# Side-chain replacements in a minibinder against a Bacillota DUF3168 protein

The starting design is a helical minibinder of 70 residues, with no reliably predicted position on its target, a DUF3168 domain-containing protein from Bacillota. All structures and binding outcomes here come from computed models of the complex, not from measurement.

Target sequence: MIDINAEAEKSLGDVKCKAVFQYPKNFNNLPIISYYTVTECGGFYADNGESIQDGHIQIDIWAEIPKECSDLAAEVNEVMTKDSWVREMSMDVPENDKKIYHKTMRFQKYFTL

Starting binder: GPESYEEAEELAKSFVRELAPDLAGHADRIVARMRGFPLEIFSEEQLREMARQMIAQYRRRLRAGRLLNQ

Each step makes one or more replacements in the template, meaning the best binder so far.

## Q53I

Following Q53I, the complex shows impaired predicted binding. A polar amide in the binder's third helix becomes a branched hydrocarbon. Neither version docks convincingly, so contacts cannot explain the result, and Q53 stays.

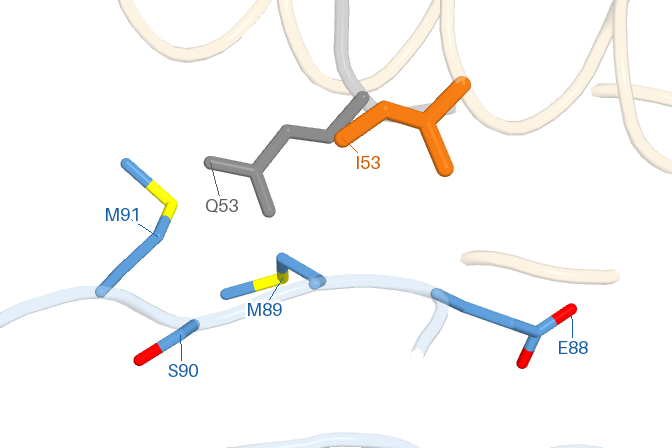
Q53I near target E88, M89, S90 and M91, with the old side chain gray, the new one orange and target residues blue. Each close-up shows one of several predicted models, with close polar atoms joined by dashes; the text counts only contacts that most of the models share.

## M54K

Judged against the template, the M54K variant's modelled hold on the target is looser. The replacement puts a charge at a hydrophobic position in helix 3. Placement remains uncertain, leaving no contacts to interpret, and M54 is kept.

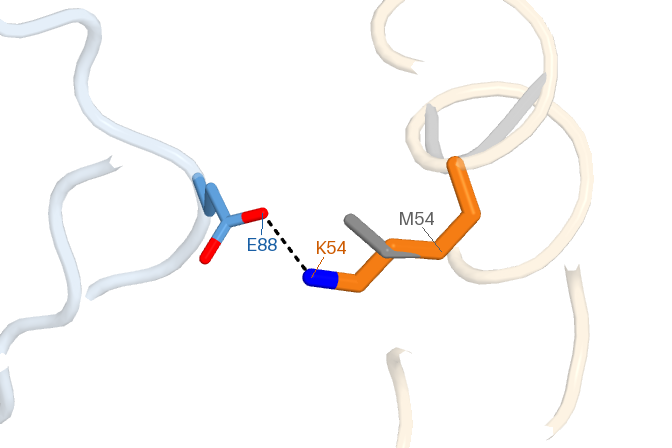
M54K near target E88, with the old binder laid onto the new pose.

## Q53Y/Q70R

If Q53Y/Q70R goes ahead, the template is expected to remain the better binder. The pair adds an aromatic ring to helix 3 and a positive charge at the C-terminus, without settling the pose. Their effects cannot be separated, and both are dropped.

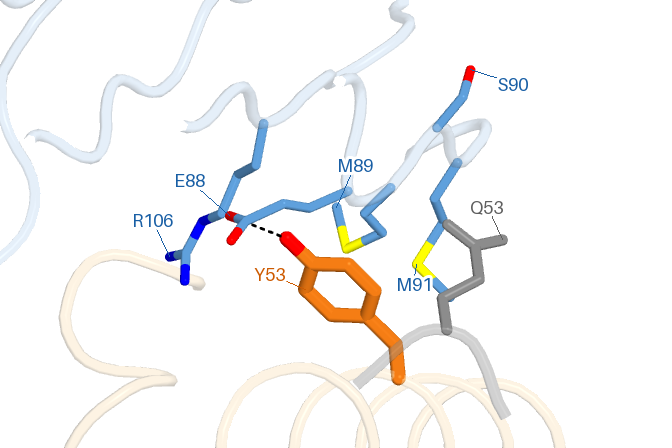
Q53Y beside target E88, M89, S90, M91 and R106.

## F37L

Following F37L, computed binding improves. The binder now takes a defined position, with its loop residue L37 resting against M89 and R106 on the target's strands. The smaller aliphatic side chain probably fits there more easily than a ring. F37L enters the template.

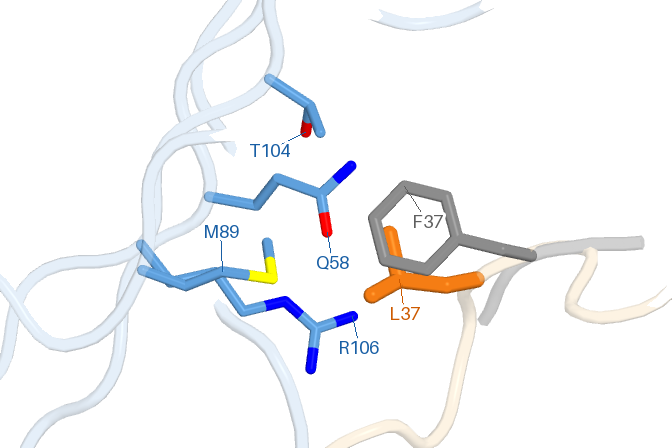
F37L among target Q58, M89, T104 and R106.

## A32L/N69L

Against the template, the A32L/N69L variant's predicted hold is far looser. Beforehand, binder A32 in helix 2 has no consistent partner on the target, and N69 at the end of helix 3 only grazes target Y45, A46 and D47. With both leucines, the binder can no longer be placed reliably. Such sparse contacts do not show which is responsible, and neither is kept.

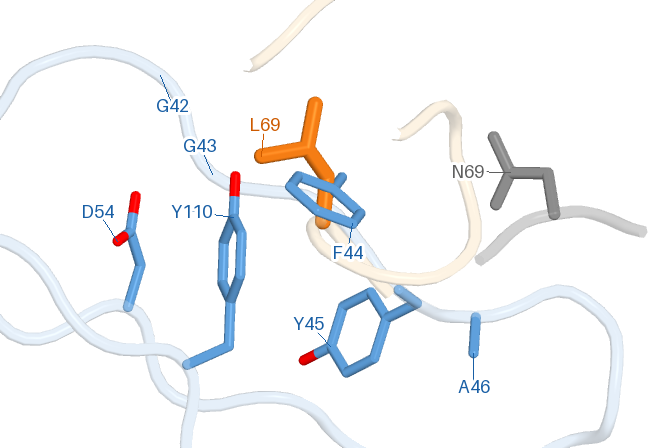
N69L near target F44, Y45, A46 and Y110, with the variant laid onto the earlier design's pose.

## Q57N

If Q57N goes ahead, the template is predicted to be outperformed. Binder Q57, in helix 3, lies against target E88 and hydrogen-bonds to the backbone of target R87. Asparagine keeps the E88 contact and gives up that bond, while binder R33 gains a hydrogen bond to target H56. The shorter amide may let the helix seat more comfortably. Q57N is carried forward.

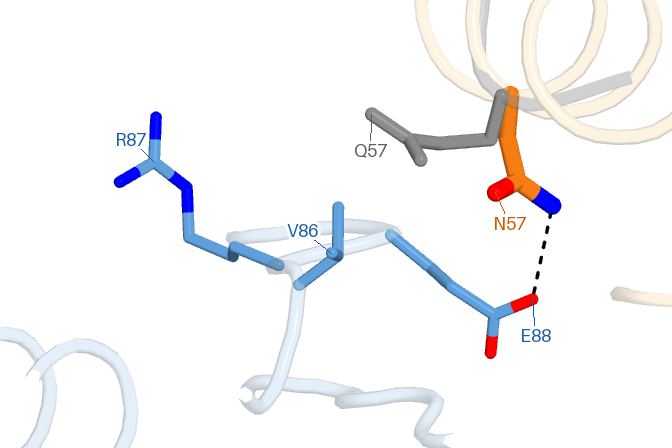
Q57N beside target V86, R87 and E88.

## R35E/A64D

Following R35E/A64D, the modelled complex shows improved binding. Binder loop position 35 loses its hydrogen bond to target T39 but keeps its backbone bond to target R106. In helix 3, D64 touches target Y110 as alanine does and adds a hydrogen bond, a natural pairing of carboxylate and tyrosine hydroxyl.

Binder R61 also trades a hydrogen bond with target H56 for one with Y110 and meets target Q108, while binder E49 reaches target M91. Both replacements join the template, though this step alone cannot divide the credit.

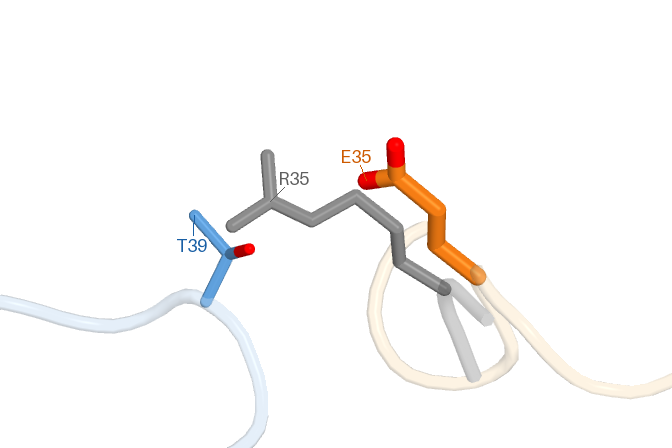
R35E next to target T39.

## L37Y

Compared with the template, the L37Y variant has a much looser computed hold. Tyrosine retains leucine's contacts with target M89 and R106, reaches T104 and hydrogen-bonds to R106, but binder R61 loses contact with target Q108. Accommodating the ring may cost more than the added contacts return. L37 stays.

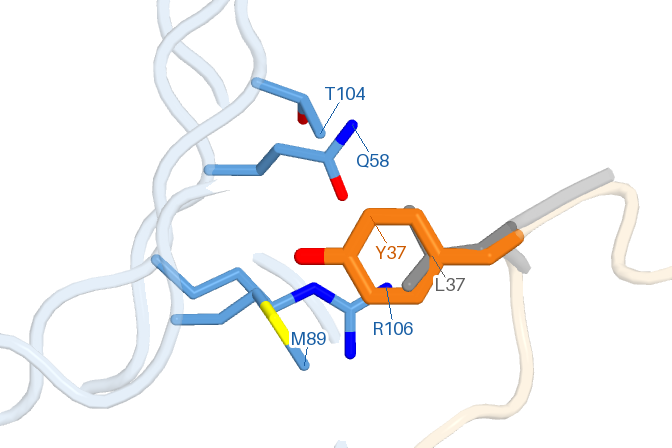
L37Y among target Q58, M89, T104 and R106.

## Q46E

If Q46E is made, the template is expected to be the better binder by far. Binder Q46, in helix 3, lies on target M91 and hydrogen-bonds to the backbone of D92. Glutamate keeps only the M91 contact, plausibly because it lacks the amide's hydrogen-bond donor and brings a negative charge near an aspartate.

Binder R61 gains a salt bridge to target E40 and contact with F44, but loses its bond to Y110. Binder E49 leaves target M91, and binder Q70 loses its backbone bond to target D47. Q46 is retained.

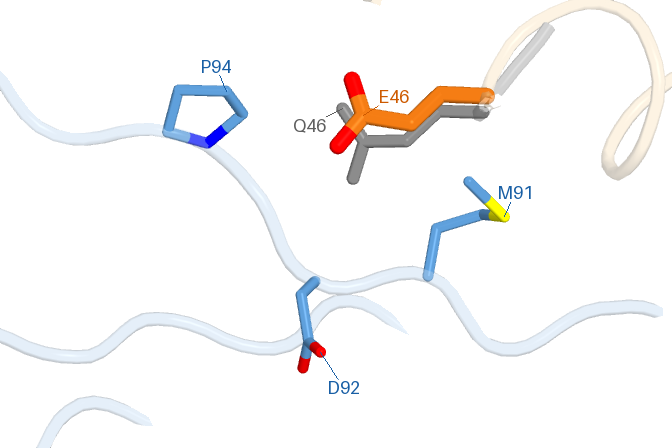
Q46E near target M91, D92 and P94.

## L37F

Following L37F, a return to the starting residue, predicted binding is impaired. Phenylalanine touches target Q58 and T104 as well as M89 and R106, yet binder R61 again parts from target Q108. Both aromatic residues thus trail leucine, suggesting that fit matters more here than reach. The template keeps L37.

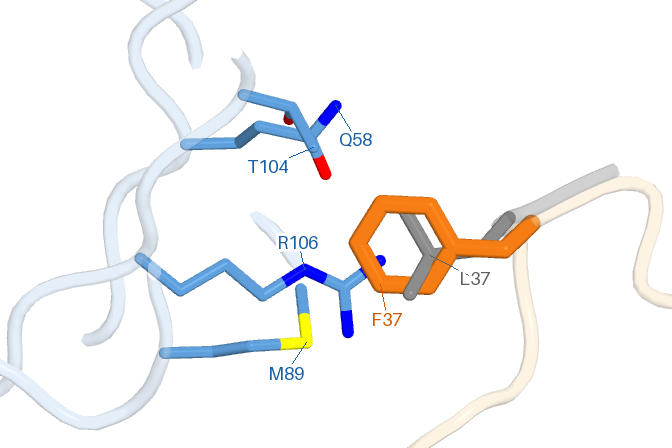
L37F among target Q58, M89, T104 and R106.

## M50W

Judged against the template, the M50W variant's modelled grip is far weaker. In helix 3, binder M50 touches target M91, whereas tryptophan spans M89 and M91. The binder shifts, however, and its E49, R61 and Q70 lose their respective links to target M91, Q108 and D47. The indole is probably too bulky for the existing pose and is not kept.

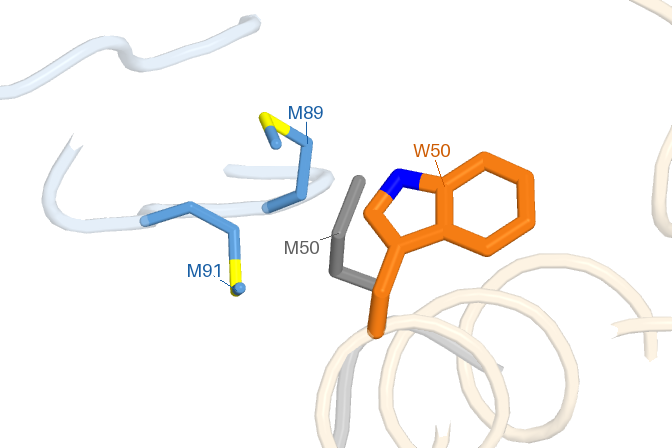
M50W against target M89 and M91.

## Q46Y

Should Q46Y go ahead, the template is predicted to bind far better than the variant. Tyrosine preserves both the contact with target M91 and the bond to the D92 backbone, but the binder moves. Its L37 leaves target M89 and R106 for T104, and its E35 loses the backbone bond to R106. New contacts from binder R33 to target C41 and binder I41 to target V93 apparently do not compensate. Q46 stays.

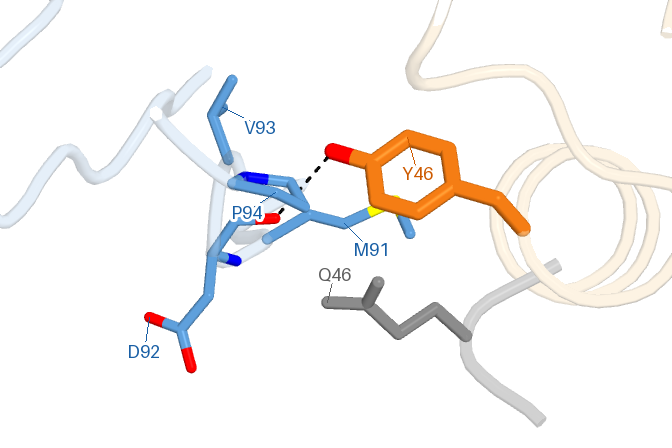
Q46Y beside target M91, D92, V93 and P94.

## E35R

Following E35R, computed binding is essentially unchanged. The restored arginine bonds to the backbone of target T39 and touches C41, while binder Q70 loses its bond to target D47. Either residue at position 35 makes the backbone bond to target R106. Since D64 is still present, the earlier paired gain appears to come from A64D. The template retains E35.

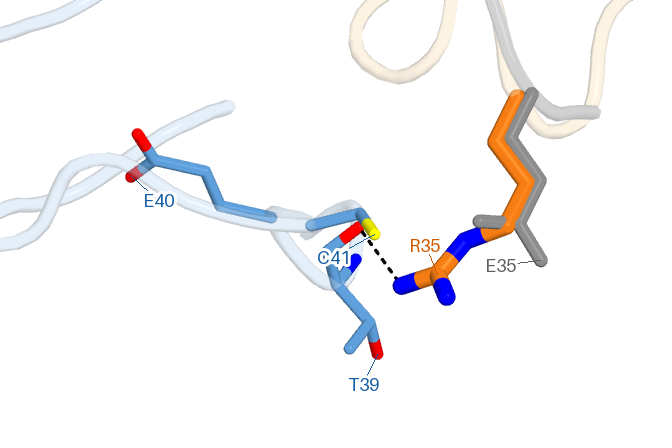
E35R near target T39, E40 and C41.

## N57K

Relative to the template, the N57K variant's predicted hold is much looser. Binder N57 sits against target E88 and hydrogen-bonds to it, whereas with lysine no dependable pose emerges. A positive charge might seem suited to glutamate, but asparagine's advantage over both glutamine and lysine suggests that a short side chain matters more. N57 remains.

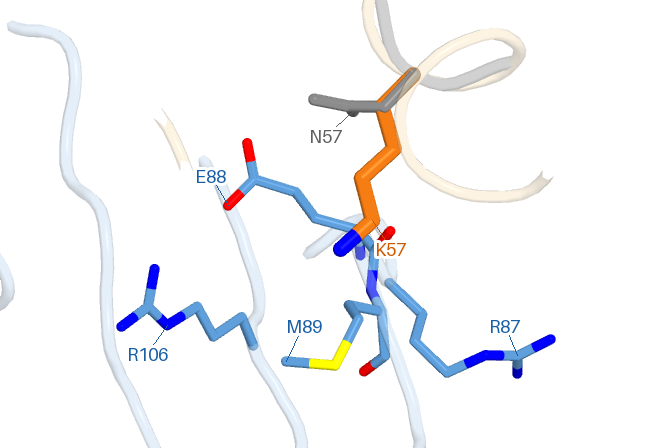
N57K near target R87, E88, M89 and R106, with the variant laid onto the earlier design's pose.

## M50L

If M50L goes ahead, the template is expected to be outperformed. Leucine contacts both target M89 and M91, where methionine reaches only M91. Binder R61 gains a salt bridge with target E40 and contact with F44, although binder E49 leaves target M91. Leucine seems compact enough to cover both methionines without the displacement seen with tryptophan. M50L is carried forward.

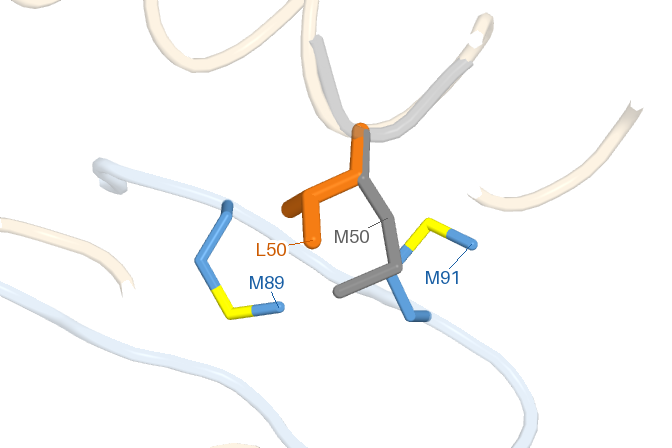
M50L against target M89 and M91.

## N57K alongside L50

Following N57K in the updated template, modelled binding is severely impaired. Asparagine's hydrogen bond and close contact with target E88 again give way to an uncertain placement. L50 evidently does not make lysine tolerable, and N57 stays.

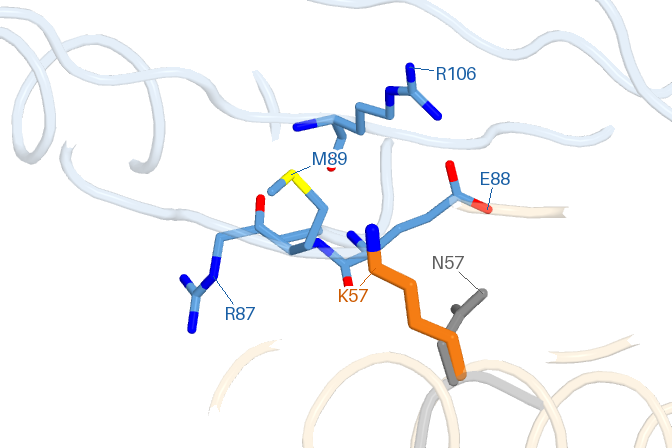
N57K beside target R87, E88, M89 and R106, with the variant overlaid on the earlier design's pose.

## The design with R35E/F37L/M50L/Q57N/A64D

The best design in the series carries R35E/F37L/M50L/Q57N/A64D. Its interface is confidently modelled, and its predicted binding is far better than the starting design's.

Final binder: GPESYEEAEELAKSFVRELAPDLAGHADRIVARMEGLPLEIFSEEQLRELARQMIANYRRRLRDGRLLNQ

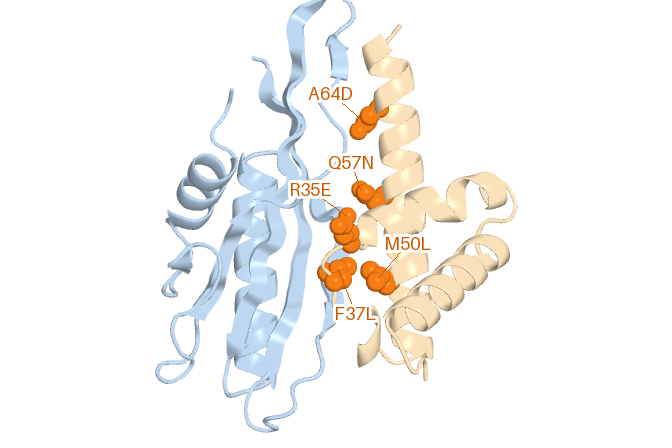
The whole final complex, with the target pale blue, the binder pale orange and side chains that differ from the start as orange spheres.

## What this target wants

The predictions favor moderately sized hydrophobic side chains over the target's two strand methionines. Binder L37, L50 and M54 cover target M89, with L50 also on M91. Nearby, binder I41 and F42 meet the target loop formed by V93 and P94.

Around this patch, they favor neutral amides: binder Q46 and Q53 bond to the target backbone at D92 and S90, and the short N57 bonds to target E88. Further along helix 3, an acceptor such as D64 suits target Y110. Binder R33 and R61 form salt bridges with target E40, and R61 also pairs with target D54. Binder position 35 bonds through its backbone and accepts either charge.

The models argue against aromatic rings at binder positions 37, 46 and 50, a negative charge at 46, and longer side chains at 57, especially lysine. Extra local contacts are a poor guide to predicted binding when they unsettle the rest of the interface.